Student: The target is a ribonuclease P protein component from the Parcubacteria group: MFKKSERVTKREFTDFFATGKRHHFPLCSIITLPFPKRKVAVVVSKKVVKSAVKRNLIKRRVFAVLHNELSSSNYKGVLLVIVKPAFATLSRKQAAEEFRSIIAQVIKSA

The starting binder is a nanobody: QVQLVESGGGLVQAGGSLRLSCAASGFTDNKYFAHWYRQAPGKEREWVAAITPSGSSTHYADSVKGRFTISRDNAKNTVYLQMNSLKPEDTAVYYCNVVKVPGRGTYIEYWGQGTQVTVSA

Computed backbone of the complex, before any changes:
Amino acid sequence: MFKKSERVTKREFTDFFATGKRHHFPLCSIITLPFPKRKVAVVVSKKVVKSAVKRNLIKRRVFAVLHNELSSSNYKGVLLVIVKPAFATLSRKQAAEEFRSIIAQVIKSA
Amino acid sequence: QVQLVESGGGLVQAGGSLRLSCAASGFTDNKYFAHWYRQAPGKEREWVAAITPSGSSTHYADSVKGRFTISRDNAKNTVYLQMNSLKPEDTAVYYCNVVKVPGRGTYIEYWGQGTQVTVSA
Repeated sequence: MFKKSERVTKREFTDFFATGKRHHFPLCSIITLPFPKRKVAVVVSKKVVKSAVKRNLIKRRVFAVLHNELSSSNYKGVLLVIVKPAFATLSRKQAAEEFRSIIAQVIKSA
Repeated sequence: QVQLVESGGGLVQAGGSLRLSCAASGFTDNKYFAHWYRQAPGKEREWVAAITPSGSSTHYADSVKGRFTISRDNAKNTVYLQMNSLKPEDTAVYYCNVVKVPGRGTYIEYWGQGTQVTVSA
């Protein structure tokens, strides 16, 4: 579980989004930036799914995978996840497996 | 040519205050993250504070939180470190560091030459 201090605030999100390195995948876009602390955000827009309940569910699932992968690698830095509509077309298990693979790949290249 | 020049260091008694400045020249914009680092004799360089390009967010090492304040004046391309309640353990060379991330997935890092801060008991 990410601490509140590890969550990107609304105020700083714009700076991180505008300046970070972009990684594009079918399920999501990921923005990374060197930074002395671990800072994360997950964005799920209405374009992915109209139901707010389902958007929050997707956010929780993505945060859980992020927490496992970033903690096991001792990752430090900014990492923003922008979920794409294709994420919602996959089963819970398929989405989690593909997303975990994506994060592992980004950590190695970051 | 990008250049970072720190100033404002010096000798101060414990409990005193200093304000460091980092003048950033040669940048075409203010879209860069700024940091302060410090290195005490015989120790590794350690991170002190960070500020986002717009100044929207600041971050601090635990050892300085509540005593130091990072800020920036984007009209002057200058970054500041206000240091209050100084302690002898704050004695170090303080370095300004700027990080830009161009769109190709690499980042460019710039460092100043440093300014000495000495805090006497």

Where do they meet?

Tutor: Binder CDR2 faces the target's helical R11, E12 and D15, while CDR1 and the framework cover target L33 through K37. Numbering is sequential along each chain. All structures and binding effects here are computed predictions, not measurements.

Student: The first round is A50N+S56T. Binder A50 touches target F35, and S56 hydrogen-bonds to target R11 and D15. What happens?

Tutor: The pair is expected to hurt. No reliable pose emerges, so the cause is uncertain.

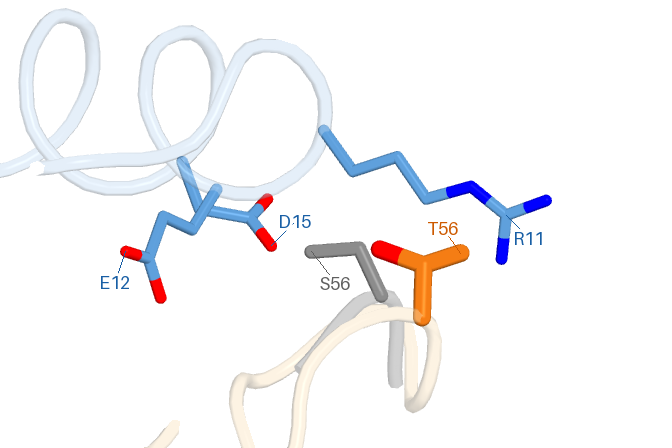
S56T near target R11, E12 and D15, with old side chains gray, new ones orange and target residues blue. Here and below, any dashes link polar atoms that lie close in one sampled model; some don't hold up in repeat predictions, and the text doesn't count them.

Student: What about S57T+Y107R? S57 hydrogen-bonds to target E12, and Y107 rests on target P34.

Tutor: Binding is less likely, by the model. The placement is too uncertain to blame either substitution.

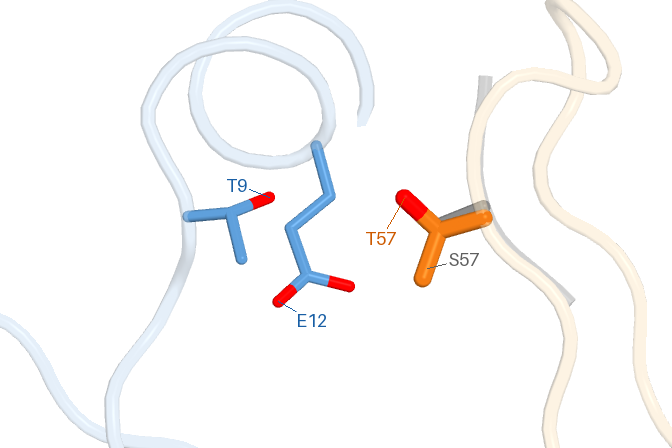
S57T near target T9 and E12.

Student: And A50I+T52Y+Y107F? The old residues contact target F35, D15 and P34, respectively.

Tutor: That is predicted to be very harmful, with no trustworthy pose. Bulk at 50 and 52 may crowd the interface.

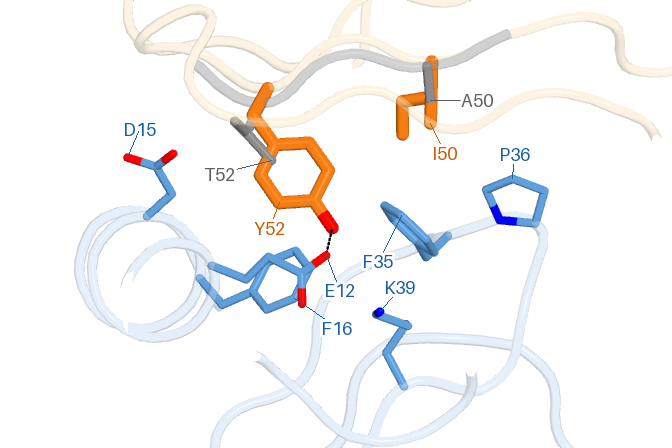
T52Y+A50I near target D15, F16 and F35.

Student: Next is F33Q+P53L+G105V. F33 touches target D15, F16, T19 and L33, P53 meets D15, and G105 grazes K21.

Tutor: This is computed to be favorable and becomes the best design so far. Q33 hydrogen-bonds to target P34's backbone, L53 reaches T19, and V105's backbone bonds to K21. These added anchors may share the credit.

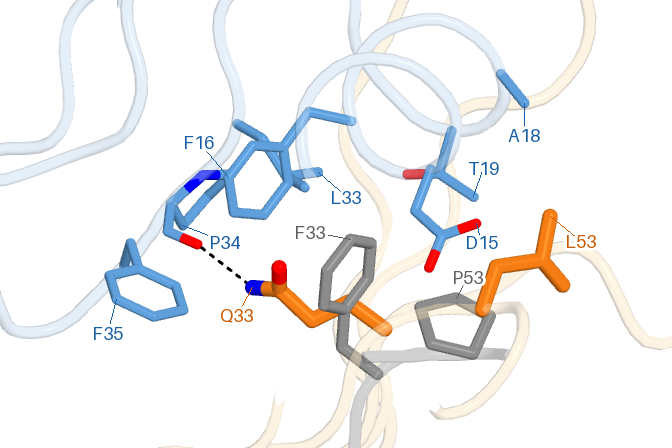
F33Q+P53L near target D15, T19 and P34.

Student: From there, S56G+V101I+Y107R? S56 bonds to target D15, V101 touches G20 and K21, and Y107 now bonds to T32 and L33.

Tutor: It is expected to hurt badly. No dependable pose remains, perhaps because two hydrogen-bonding side chains are replaced together.

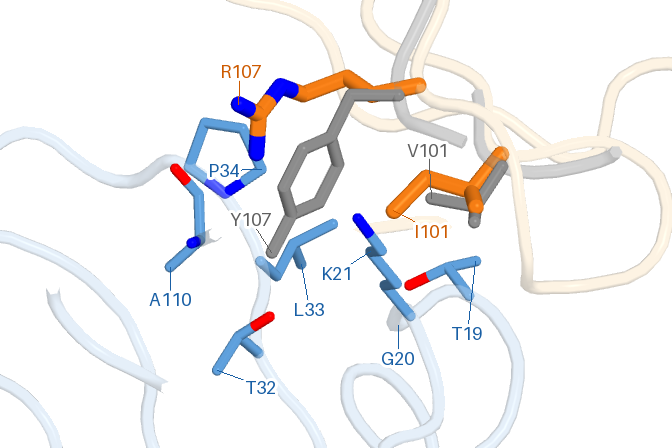
V101I+Y107R near target G20, K21 and T32.

Student: How about V101L+V105G, where both valines contact target K21?

Tutor: By the model, binding is far less likely. Leucine may fit poorly, but the pose is too doubtful to tell.

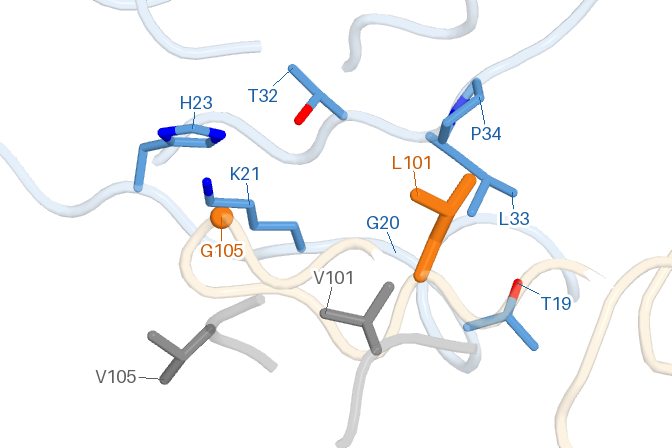
V101L+V105G, laid onto the earlier pose, near target G20 and K21.

Student: What of Q33F+L53S+R104G? Q33 bonds to target P34, L53 touches D15 and T19, and R104 bonds to the backbone at F17, A18, G20 and R22.

Tutor: The combination is computed to be unfavorable. The pose changes: F33 moves toward target T14 and A18, S53 has no steady partner, and G104 makes little contact. Arginine may have been tethering CDR3.

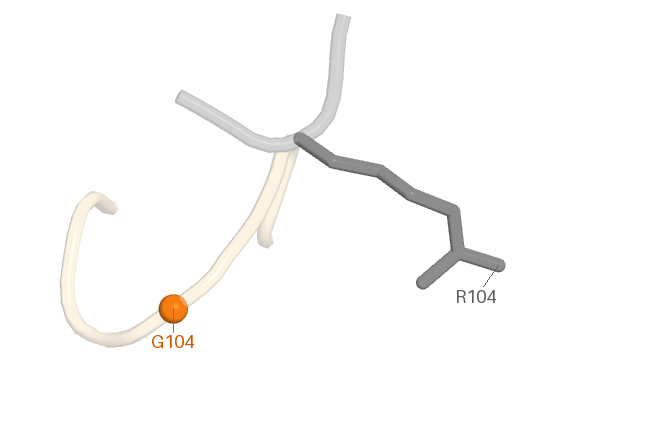
R104G, with the old binder laid onto the new pose and no target residue close enough to draw.

Student: And K31R+Y32N+H59I? K31 and Y32 graze target T19, while H59 bonds to E12 and touches F35.

Tutor: These are predicted to be harmful. R31 and N32 stay peripheral, and I59 lies against target F35, P36 and K37. Losing contact with E12 may be the cost.

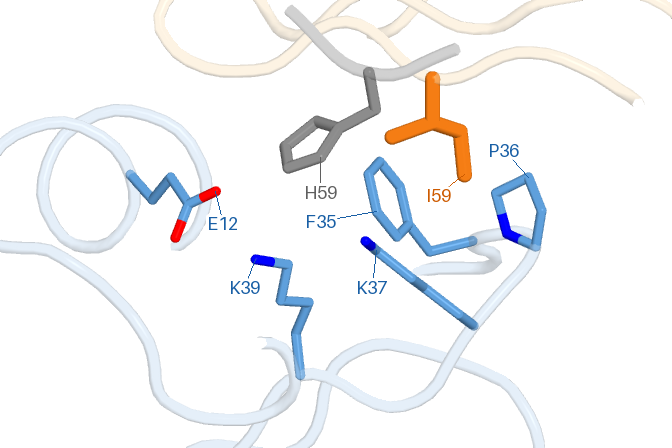
H59I near target E12, F35 and P36.

Student: Now Q33F+L53S+Y107P? Q33 and L53 sit as before, and Y107 spans target K21, T32 through P34, and A110.

Tutor: This is expected to help and carries forward. F33 settles against target D15, F16 and L33, S53 hardly engages, and P107 touches P34. The same Q33F+L53S accompanied R104G, so keeping arginine, adding a loop-stiffening proline, or both likely makes the difference.

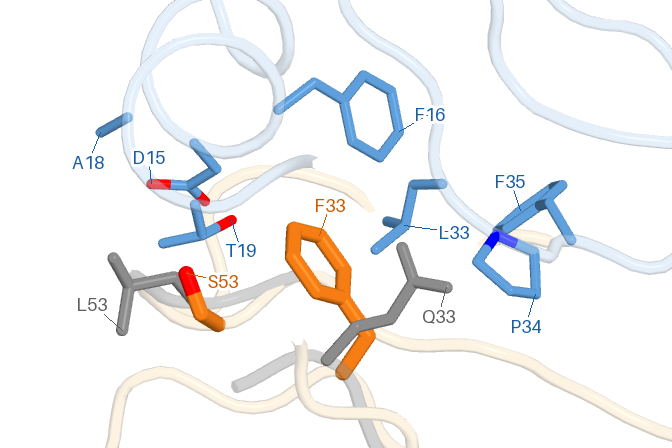
Q33F+L53S near target D15, F16 and L33.

Student: What about S54A+S56K+V99I? Both serines hydrogen-bond to target D15, and V99 touches P34.

Tutor: The set is computed to be strongly unfavorable. I99 keeps its contact, but A54 and K56 bond only through their backbones. Target D15's carboxylate probably misses the two hydroxyls.

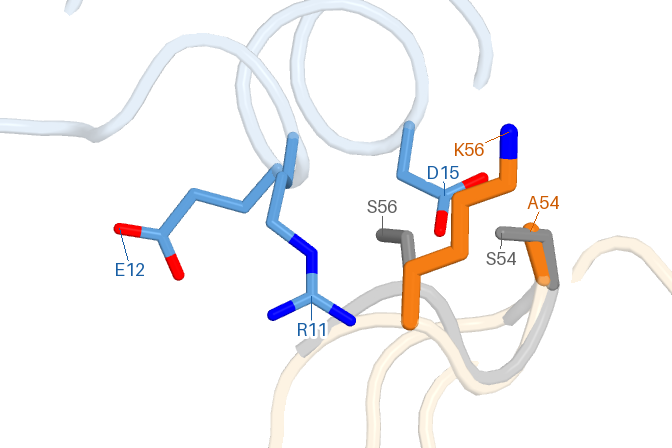
S56K+S54A near target R11, E12 and D15.

Student: And F33W+G55N? F33 lies against target D15, F16 and L33, and G55 skims D15.

Tutor: They are expected to hurt greatly, and no pose is reliable. Tryptophan may be too large, or the CDR2 turn may need glycine.

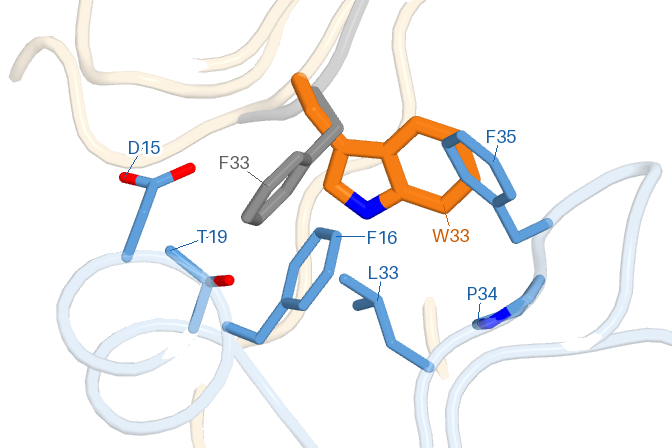
F33W near target F16, L33 and F35.

Student: Then T52S+V105G? T52 bonds to target D15 and touches F16, and V105's backbone bonds to K21.

Tutor: Binding is more likely, by the model, so both stay. S52 keeps its bond, S57 takes over from S54 on target D15, and F33 gains F35, while G105 only brushes K21. Dropping a methyl may let CDR2 settle. V105G evidently is not always costly.

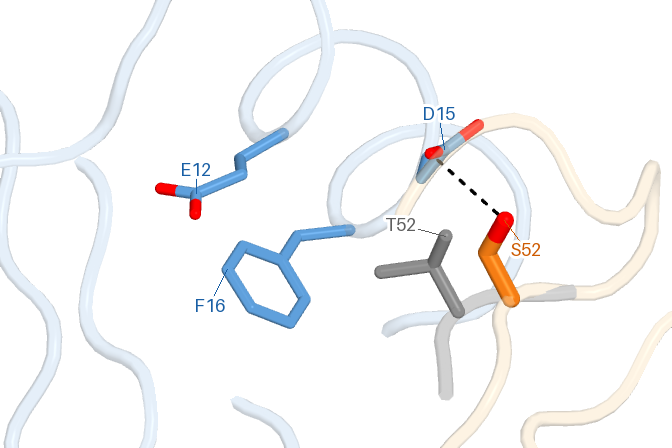
T52S near target E12, D15 and F16.

Student: Next, H59F+P102S? H59 touches target E12 and F35, and P102 has no steady partner.

Tutor: The pair is predicted to be helpful and becomes the best design so far. F59 adds target F16 and K39, and S54 regains D15. S102 stays free, so aromatic packing is the likelier cause. Unlike isoleucine, the ring retains contact with E12.

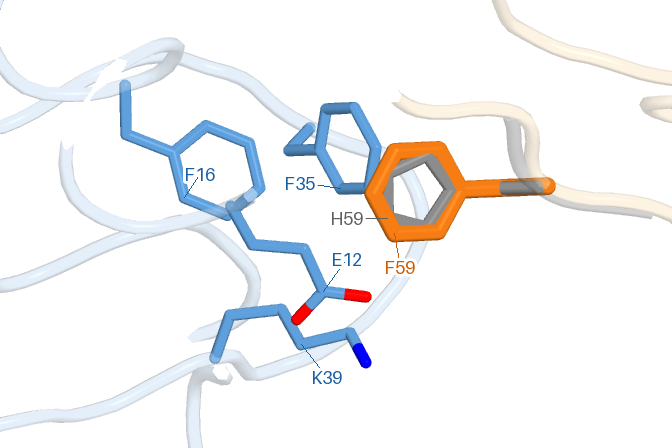
H59F near target E12, F16, F35 and K39.

Student: What about S56N+S57N+T106R? Both serines bond to target D15, and T106 grazes K21.

Tutor: That is predicted to be harmless but no gain, so it is not kept. N56's backbone bonds to target R11, N57 bonds to R11 and D15, and R106 skims the C-terminus. Asparagine's amide can apparently stand in for a hydroxyl.

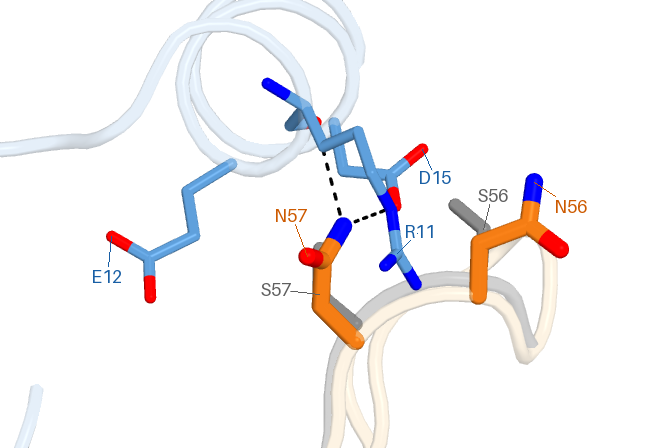
S57N+S56N near target R11, E12 and D15.

Student: And F33R+S52T? F33 contacts target D15, F16, L33 and F35, and S52 bonds to D15.

Tutor: The model makes binding much less likely, without a credible pose. Threonine served earlier, so a charge in the hydrophobic patch is the stronger suspect.

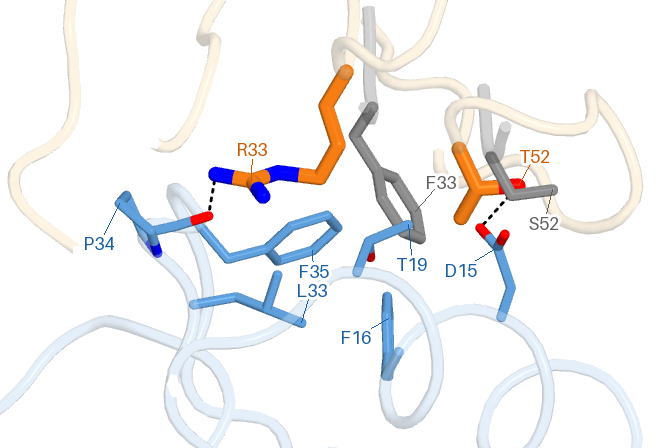
F33R+S52T near target D15, F16 and L33.

Student: How about S56E+V101N? S56 touches target R11 and bonds to D15, and V101 rests on G20 and K21.

Tutor: This is predicted to be very harmful. N101 bonds to the target backbone at T19 and G20, but E56 keeps only R11. A carboxylate near target D15 probably repels it.

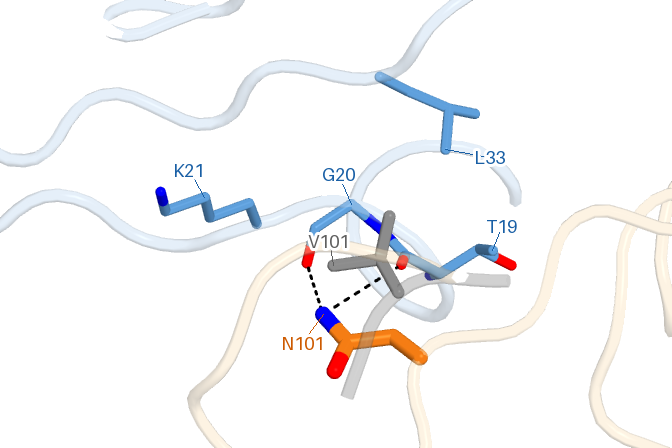
V101N near target T19, G20 and K21.

Student: And Y32I+F33Y+S56D? Y32 grazes target T19, F33 covers the hydrophobic patch, and S56 bonds to D15.

Tutor: It is computed to be highly unfavorable. I32 stays marginal, Y33 trades target D15 for T19, and D56 loses the D15 bond. Repulsion is again plausible, though tyrosine may contribute.

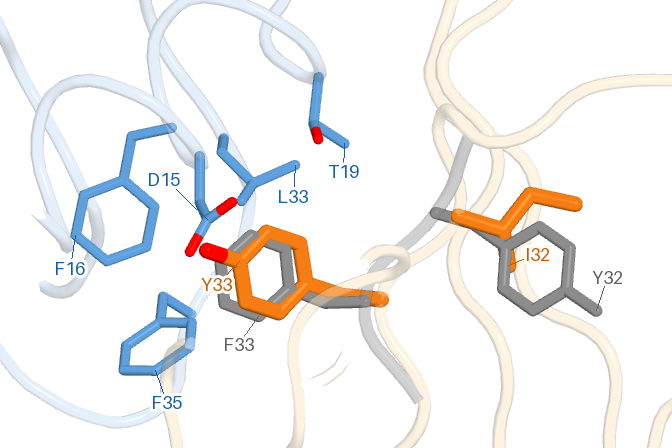
F33Y+Y32I near target D15, F16 and T19.

Student: What of S53N+S54N+S57R? S53 skims target T19, while S54 and S57 bond to D15.

Tutor: Expect these to hurt considerably, according to the model. N53 rests on target T19, N54 scarcely reaches D15, and R57 lies along R11 and E12. Those contacts seem a poor exchange for the bonds to D15.

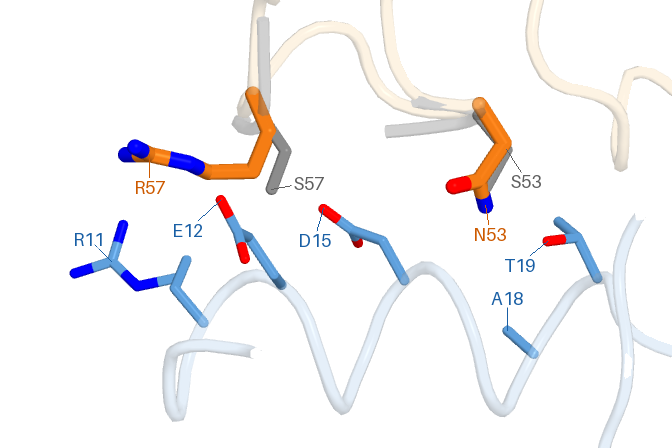
S57R+S53N near target R11, E12, D15 and T19.

Student: Which design comes out best?

Tutor: The one from round thirteen, with a confident predicted interface and computed to be far more favorable than the start. It carries T52S+P53S+H59F+P102S+Y107P: QVQLVESGGGLVQAGGSLRLSCAASGFTDNKYFAHWYRQAPGKEREWVAAISSSGSSTFYADSVKGRFTISRDNAKNTVYLQMNSLKPEDTAVYYCNVVKVSGRGTPIEYWGQGTQVTVSA

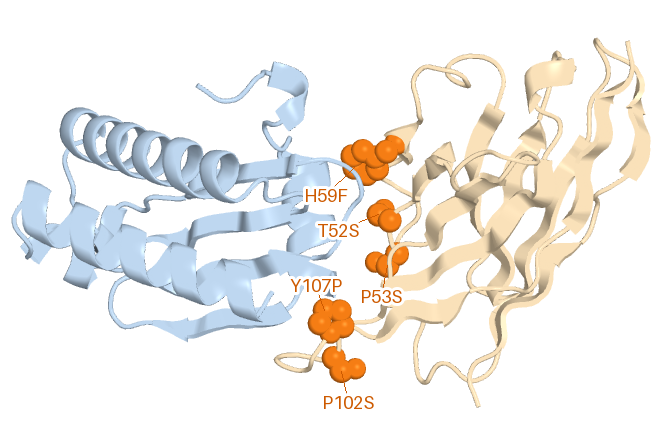
The final complex, target pale blue and binder pale orange, with changed side chains as orange spheres.

Student: So what does this target want?

Tutor: The predictions favor small hydrogen-bond donors around target D15, here binder serines 52, 54, 56 and 57. They favor phenylalanines at binder 33 and 59 against target F16 and F35, with H35 and W47 covering target P36. In CDR3, V99 and P107 meet target P34, V101 meets G20 and K21, and R104 meets R22.

Since substitutions came in groups, the warnings are inferences: avoid acids at binder 56, long basic side chains replacing the serines, charge or extra bulk at 33, bulk at 50 and 52, and glycine at 104.